Side chains at the interface of a minibinder and a sugar-phosphate isomerase

The target was a sugar-phosphate isomerase of the RpiB/LacA/LacB family, from Bacillota.

Target sequence: MRLVIGADFAGYPLKEVIKEHLIKSGYEVVDLGATEKDTDLPYYKVATAVAKKVQSKEVDKALLFCGTGAGMCIVANKFKGVYAVACEGIFTARQCGIINNANILTLGSRVVGSMNAIEMVENWLSVKFLEGKTPENQKFLTNALEEVEKIETGNFK

Starting minibinder, 89 residues: SEEEAKAKLKRILRMFRMMFEMLMSYGPDSPEYKAIARMMAAYLQNNKGYFDPEAQAMIDEIYEKYKKGSPEVADLAEKLLKKYEEYFQ

In silico complex, binder last:
């Protein structure tokens, strides 16, 4: 699986720990910064670059890191077809993949320690939309996501 | 120009201080500390030419200590910041 990742200055250390983990786990990782060569990369530029990769379907999933995860999440969700979730725990990381088809997970380096972040990312990457749901619940959740898409289309031109 | 070089050094020093402050917010055995130390050492090396010769030697030593995983990296970085402390008024 190929993943895109990005961070601002505050998220950089957590991004590097997660990047190393993902590469060791066999993922192909495209890192859009910040890097040691481009350390002054603001969250809104990084989030934009990453969100475009997801929106264009170049990759199915991506990770964004900043101080809290909030700014990355806000920016990413300005892009049609991008459903980013700022996560602080393993349960939400897993469930947002199953229930909400989240395609970007955002994490805060000041909020989540690297050991918990690894568990969150692994759980999110291990699940698929609708996994383990009955056919009835799958239809309900699919319809719910379609309503979210209608809200998006109606509010963003 | 000399004015442009001084302005650039000031920006470099501000970023360096931010990296040092972030470094000190993590335990030295943490993987985050190692990542920040790498970033800081590389950043200083990439901008070494804006510093005076004494500072350039300190930057080289910071890089060598980082590569060895030495605990002295933080102390050397602090000394370099103190050498230029008037830039942080």
């Amino acid at each position: 699986m190929r993943l895109v990742i990005g961070a601002d200055f505050a998220g950089y250390p957590l991004k590097e720990v997660i990047k190393e983990h993902l590469i060791k786990s066999g993922y192909e990782v495209v890192d859009l910064g910040a890097t040691e060569k481009d350390t002054d990369l603001p969250y809104y530029k990084v989030a934009t670059a990453v969100a475009k990769k997801v929106q264009s379907k170049e990759v199915d999933k991506a990770l964004l890191f900043c101080g809290t995860g909030a700014g990355m999440c806000i920016v990413a969700n300005k892009f049609k077809g991008v459903y980013a979730v700022a996560c602080e725990g393993i349960f939400t990381a897993r469930q947002c993949g199953i229930i909400n088809n989240a395609n970007i997970l955002t994490l805060g380096s000041r909020v989540v320690g690297s050991m918990n972040a690894i568990e969150m990312v692994e759980n999110w990457l291990s699940v698929k939309f609708l996994e383990g749901k009955t056919p009835e619940n799958q239809k309900f959740l699919t319809n719910a996501l379609e309503e979210v898409e209608k809200i998006e289309t109606g509010n963003f031109k | 120009s000399e004015e442009e070089a001084k302005a650039k050094l000031k920006r470099i020093l501000r970023m360096f201080r931010m990296m040092f402050e972030m470094l000190m917010s993590y335990g030295p055995d943490s993987p985050e500390y190692k990542a920040i130390a790498r970033m800081m050492a590389a950043y200083l090396q990439n901008n070494k030419g804006y510093f005076d010769p004494e500072a350039q030697a300190m930057i080289d030593e910071i890089y060598e200590k980082y590569k060895k995983g030495s605990p002295e990296v933080a102390d050397l970085a602090e000394k370099l910041l103190k050498k230029y402390e008037e830039y942080f008024q």

The target's site combined a helical surface (Phe9, Ala10, Tyr12, Pro13, Glu16, Val17, Glu20), an acidic loop from Ala34 to Asp40, and the serines Ser109 and Ser114. The binder faced it with its first two helices. Every structure and change in binding described here was computed, and none was measured. Each candidate was built from, and compared with, the best design so far, the incumbent.

1. We begin with M39F, in the binder's second helix. Met39 had touched the target's Phe9, Tyr12, Glu36 and Thr39. The substitution was predicted to improve binding, and the candidate became the incumbent. The ring lay against the target's Phe9, Tyr12, Ala34, Thr35 and Thr39, probably filling this partly aromatic patch better than a flexible chain.

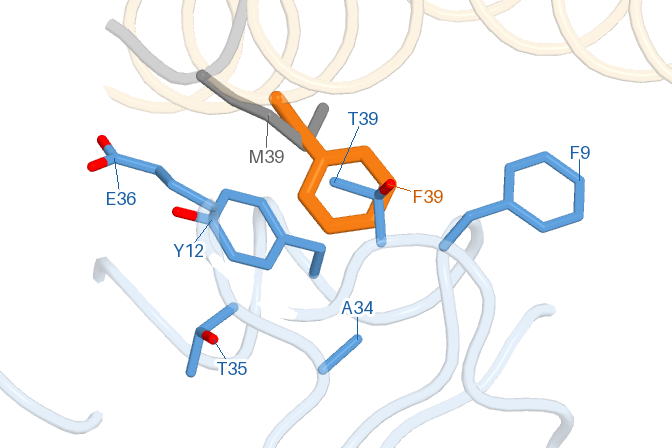
M39F (old side chain gray, new orange) among target residues in blue, including Phe9, Tyr12 and Thr39. Dashes in these pictures mark polar contacts in a single prediction; only those that persist from model to model count as bonds in the text.

2. Next came Y26R/P31I/E32L. The binder's Tyr26 had touched the target's Pro13, Pro31 its Val17, and Glu32 both, while hydrogen-bonding to Ser114. Predicted binding was reduced. Arg26 only grazed the target's Ser109, Ile31 retained Val17, and Leu32 kept just Pro13. The lost contacts may have mattered, but no substitution could be singled out.

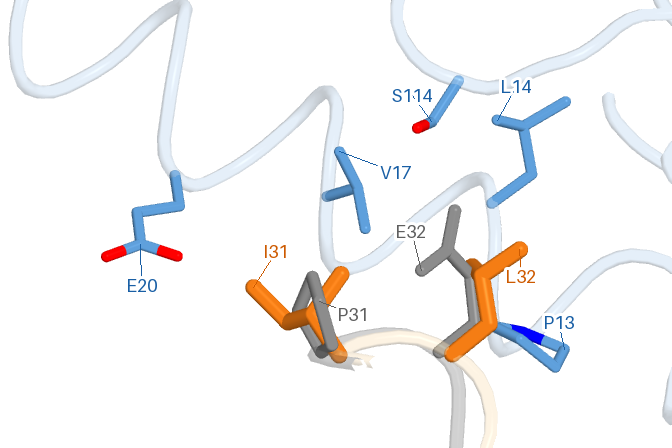
E32L and P31I with the target's Pro13, Val17 and Ser114.

3. A35S/I36P/Y43H changed the second helix, where Ala35 met the target's Tyr12, Pro13 and Glu16, Ile36 its Pro13, and Tyr43 its Thr39. This was a far poorer predicted binder. His43 hydrogen-bonded to the target's Thr39, but the binder's Asn46 stopped doing so, and Ser35 lost Pro13. Proline, lacking a backbone NH, may have disturbed the helix.

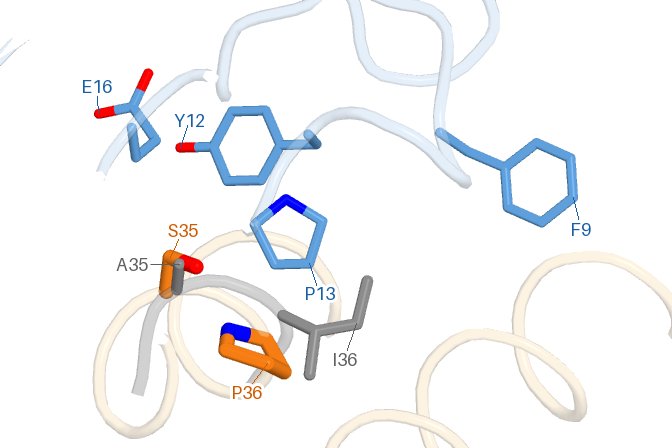
A35S and I36P with the target's Tyr12, Pro13 and Glu16.

4. A35V/I36V revisited two of those residues, both resting against the target's Pro13. Predicted binding was essentially unchanged, and the incumbent stayed. Val35 kept alanine's partners and Val36 added the target's Tyr12, while the binder's Phe39 lost Phe9 and Ala34. Gains and losses perhaps cancelled.

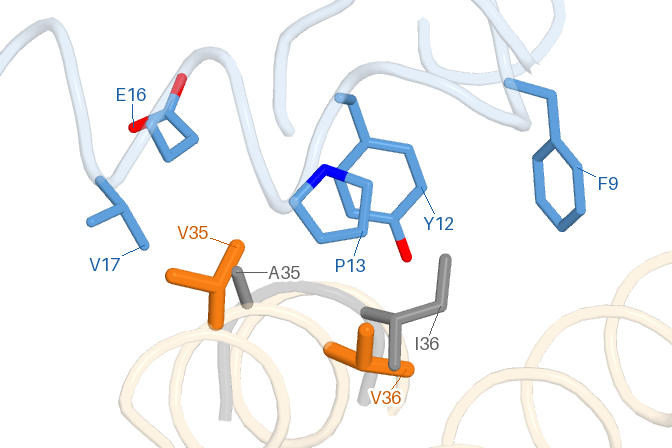
A35V and I36V with the target's Tyr12, Pro13 and Glu16.

5. I36L/F39M replaced the isoleucine beside the target's Pro13 and the ring beside its Phe9 and Tyr12. The pair was predicted to be harmful. Leu36 only brushed the target, although Met39 reached all the ring's former partners. Together with the first candidate, this suggested that the ring's shape mattered, though leucine could have shared the blame.

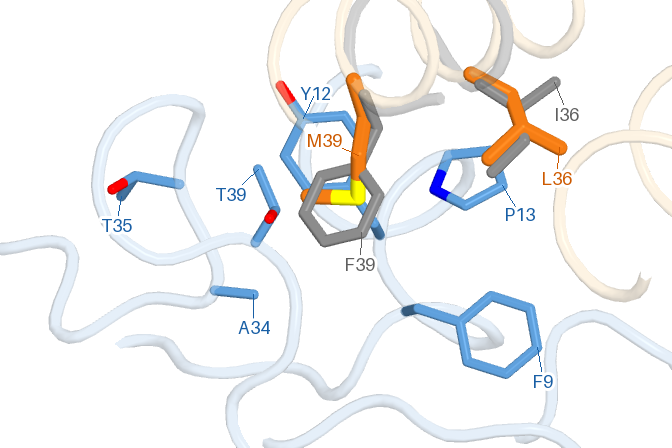
F39M and I36L with the target's Phe9, Tyr12, Pro13 and Thr39.

6. Now consider M22K/E32A/R38K. Met22, in the first helix, had touched the target's Ala10 and Pro13, and Glu32 its Pro13, Val17 and Ser114. Arg38 had hydrogen-bonded to the target's Tyr12 and formed salt bridges with Glu16 and Glu36. Predicted binding was sharply reduced. Lys22 retained only Pro13, Ala32 hardly reached Val17, and Lys38 held only Glu36. Lysine preserved arginine's charge but lacked its broad hydrogen-bonding group, one plausible cost among several.

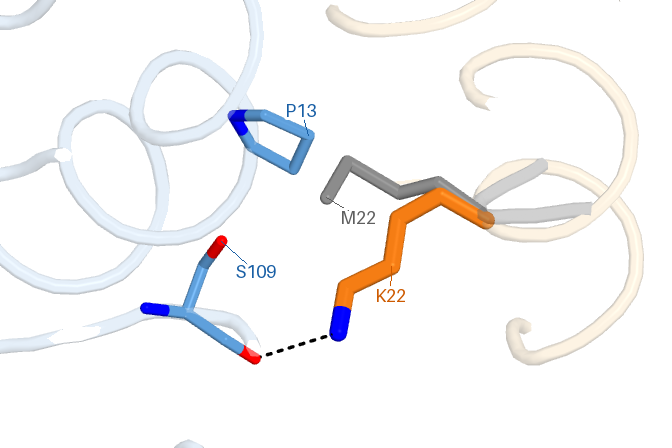
M22K with the target's Pro13 and Ser109, the old binder superimposed on the new pose.

7. M19L/M22W altered first-helix methionines that touched the target's Phe9 (Met19) and its Ala10 and Pro13 (Met22). It was predicted to impair binding severely. The candidate could not be placed reliably on the target, so contacts offered no explanation. Tryptophan may simply have been too bulky.

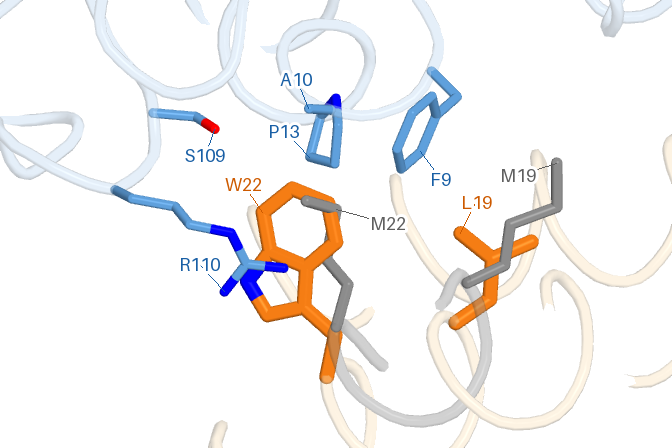
M22W and M19L with the target's Phe9, Ala10 and Pro13.

8. F39I exchanged the ring lying between the target's Phe9, Tyr12 and acidic loop. The result was a much poorer predicted binder. Ile39 turned up against the target's Glu16 and Val17, implying that the binder had shifted. A short, branched side chain apparently could not fill the patch that phenylalanine and methionine had reached.

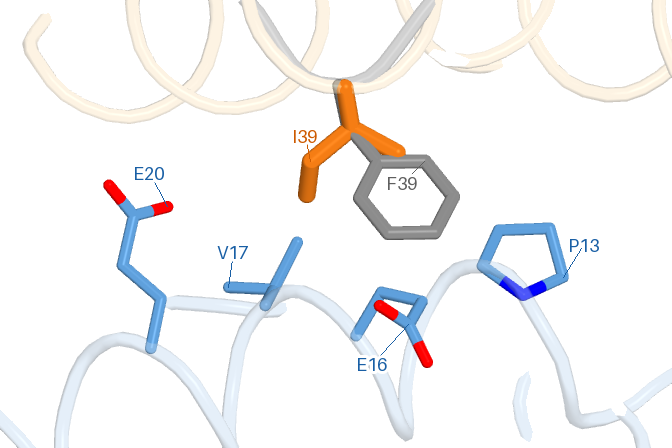
F39I with the target's Glu16 and Val17, the old binder superimposed on the new pose.

9. In the design receiving I36A/N46Q, Ile36 touched the target's Pro13, while Asn46 hydrogen-bonded to its Thr39 and the backbone of its Glu36. The pair was predicted to be helpful and was carried forward. Ala36 still met Pro13, and Gln46 kept those bonds while also reaching the target's Thr39 backbone. Either less crowding or a longer amide could have contributed.

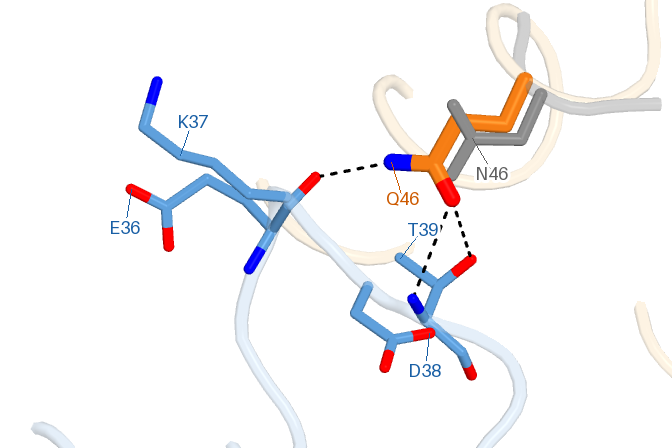
N46Q with the target's loop from Glu36 to Thr39.

10. E32M replaced the glutamate that touched the target's Pro13 and Val17 and hydrogen-bonded to Ser114. It was predicted to be harmless, but was not adopted. Met32 lay along the target's Pro13, Leu14, Val17 and Ser114. Wider nonpolar contact seemingly offset the lost hydrogen bond, which the shorter leucine and alanine may have been unable to do.

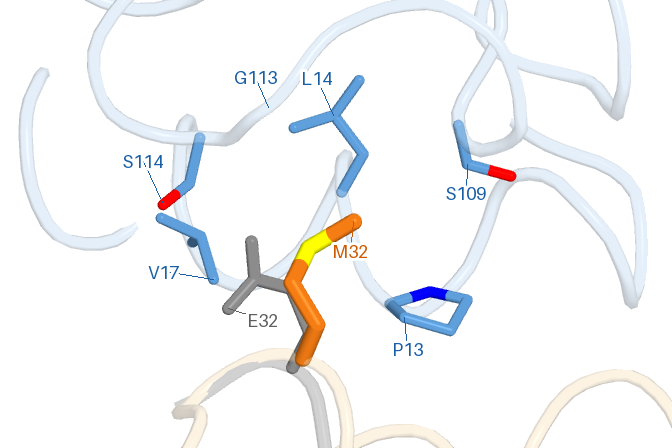
E32M with the target's Pro13, Leu14, Val17 and Ser114.

11. We turn to M22Q/P31E/N47H. Met22 now touched the target's Ala10 and Arg110, Pro31 met its Val17, and Asn47 had no consistent partner. Predicted binding was improved, giving a new incumbent. Gln22 hydrogen-bonded to the target's Phe9 backbone while touching Ala10 and Pro13, and His47 hydrogen-bonded to its Asp40. These bonds may have outweighed any repulsion between the binder's Glu31 and the target's nearby Glu20.

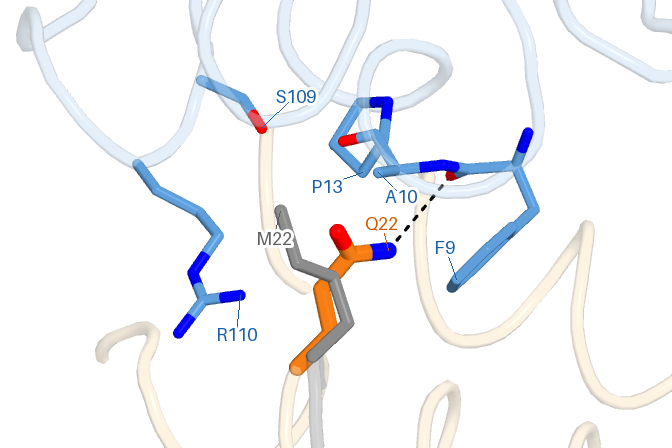
M22Q with the target's Phe9, Ala10 and Pro13.

12. Y43T shortened a side chain resting on the target's Thr39. It was predicted to impair binding. Thr43 kept that contact, but the binder's Met15 lost the target's Phe9, and the hydrogen bond from Gln22 moved to the target's Ala10 backbone. Removing the ring perhaps let the binder settle differently.

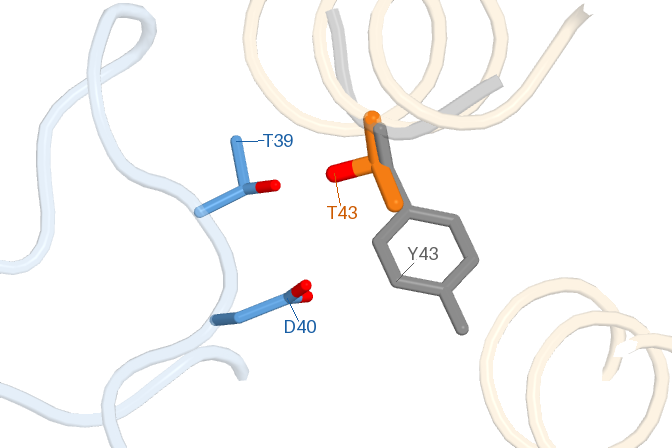
Y43T with the target's Thr39 and Asp40.

13. Y43H/Q46N/D52P changed that same tyrosine, the glutamine bonded to the target's Glu36 and Thr39, and a binder loop residue with no regular target contact. Predicted binding was about the same, so the incumbent remained. His43 hydrogen-bonded to the target's Thr39, Asn46 gave up that residue's backbone, and Pro52 found no partner. Histidine's ring appeared to be an acceptable replacement for tyrosine's.

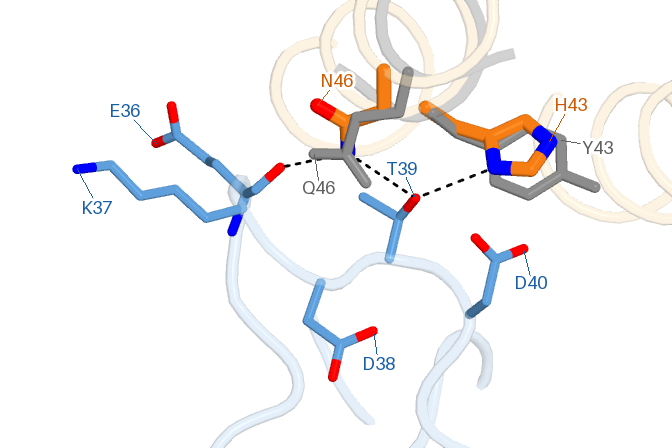
Q46N and Y43H with the target's Glu36, Thr39 and Asp40.

14. Q46N/D52P/K82E again changed the glutamine gripping the target's loop, alongside Asp52 and the fourth helix's Lys82, neither a lasting contact. The set was predicted to be harmless and was left behind. Asn46 still bonded to the target's Glu36 backbone and Thr39, probably enough to hold the loop, and the other two remained unengaged.

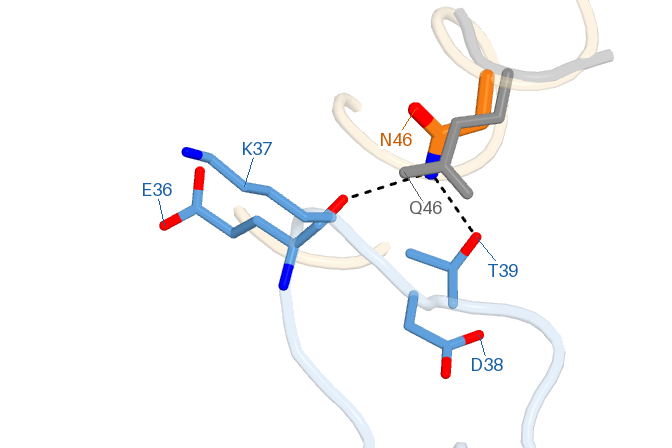
Q46N with the target's Glu36, Lys37, Asp38 and Thr39.

15. Q22H/Q46V/H47A replaced hydrogen-bonding partners of the target's Phe9 backbone (Gln22), Glu36 and Thr39 (Gln46), and Asp40 (His47). This candidate was a far poorer predicted binder. No trustworthy arrangement of the complex emerged. Valine and alanine side chains cannot hydrogen-bond, so lost polar anchors were a plausible cause, though their separate costs stayed unknown.

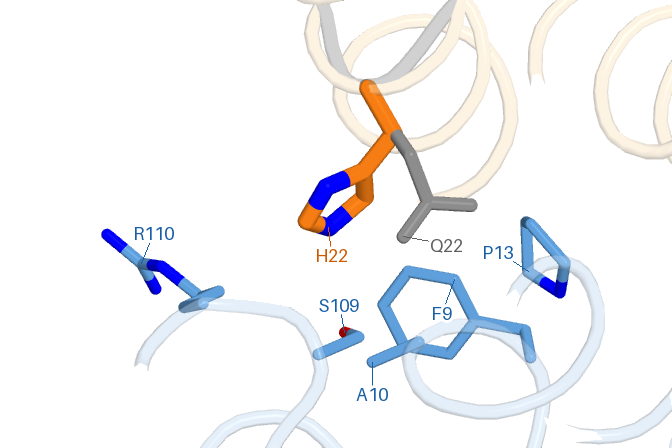
Q22H with the target's Phe9, Ala10 and Pro13, the variant superimposed on the earlier pose.

16. E3A changed a residue near the binder's N-terminus that had no stable target contact. Predicted binding was unchanged, and the incumbent stood. Ala3 was likewise out of reach, presumably leaving the interface undisturbed.

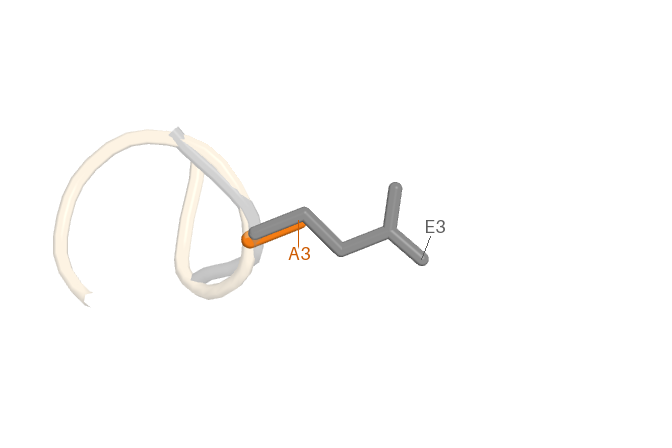
E3A, with no target residue near enough to draw.

17. Q46N, alone, shortened the amide bonded to the target's Glu36 and Thr39. It was predicted to be harmless and was not retained. Asn46 lost the bond to the target's Thr39 backbone but kept the others, while the binder's Arg38 gained a salt bridge with Glu36. Either amide seemed sufficient, hinting that I36A had supplied the ninth candidate's gain, though that was never tested alone.

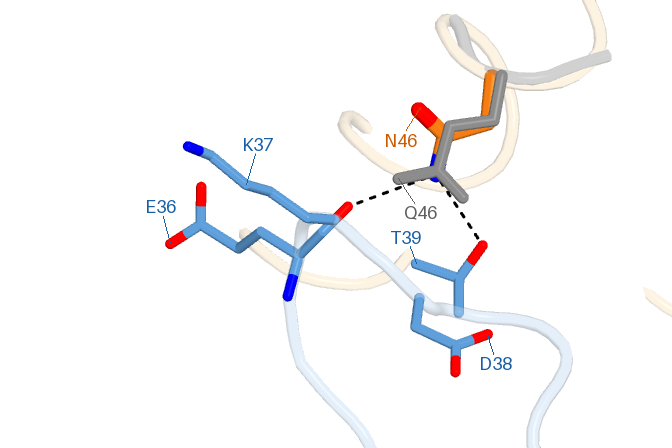
Q46N with the target's loop residues Glu36 to Thr39.

The best design overall was the eleventh candidate, carrying M22Q/P31E/I36A/M39F/N46Q/N47H. It was a far better predicted binder than the start, with a confidently modelled interface.

Final sequence: SEEEAKAKLKRILRMFRMMFEQLMSYGPDSEEYKAAARFMAAYLQQHKGYFDPEAQAMIDEIYEKYKKGSPEVADLAEKLLKKYEEYFQ

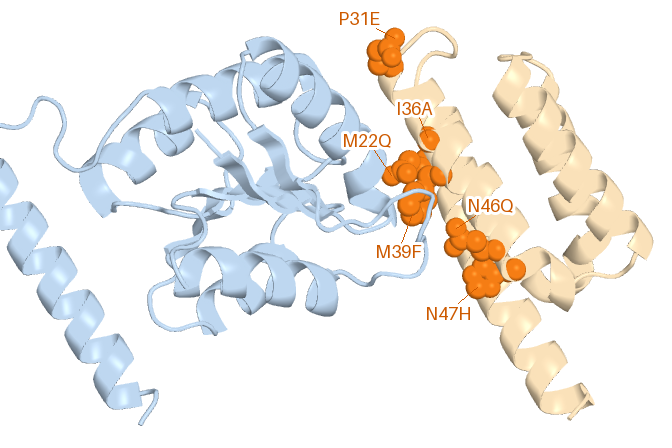
The final complex, target pale blue and binder pale orange, with side chains that differ from the start as orange spheres.

So what did this target want? The predictions most clearly favored phenylalanine at binder position 39, against the target's Phe9, Tyr12 and loop, with the binder's Met15, Met18 and Met19 also surrounding Phe9. They favored a ring at 43, a long side chain at 32, either glutamate or methionine, and compact residues at 35 and 36, facing the target's Pro13.

Around that core, the preferred designs offered polar partners: Arg38 for the target's Tyr12 and Glu16, either amide at 46 for its loop, Gln22 for its Phe9 backbone and His47 for its Asp40. Support for the individual roles of Arg38, Gln22 and His47 came only from combined substitutions.

The predictions argued against isoleucine at binder position 39 and threonine at 43. With less certainty, they also disfavored proline at 36, lysine, tryptophan or histidine at 22, and stripping the polar side chains that held the target's acidic loop.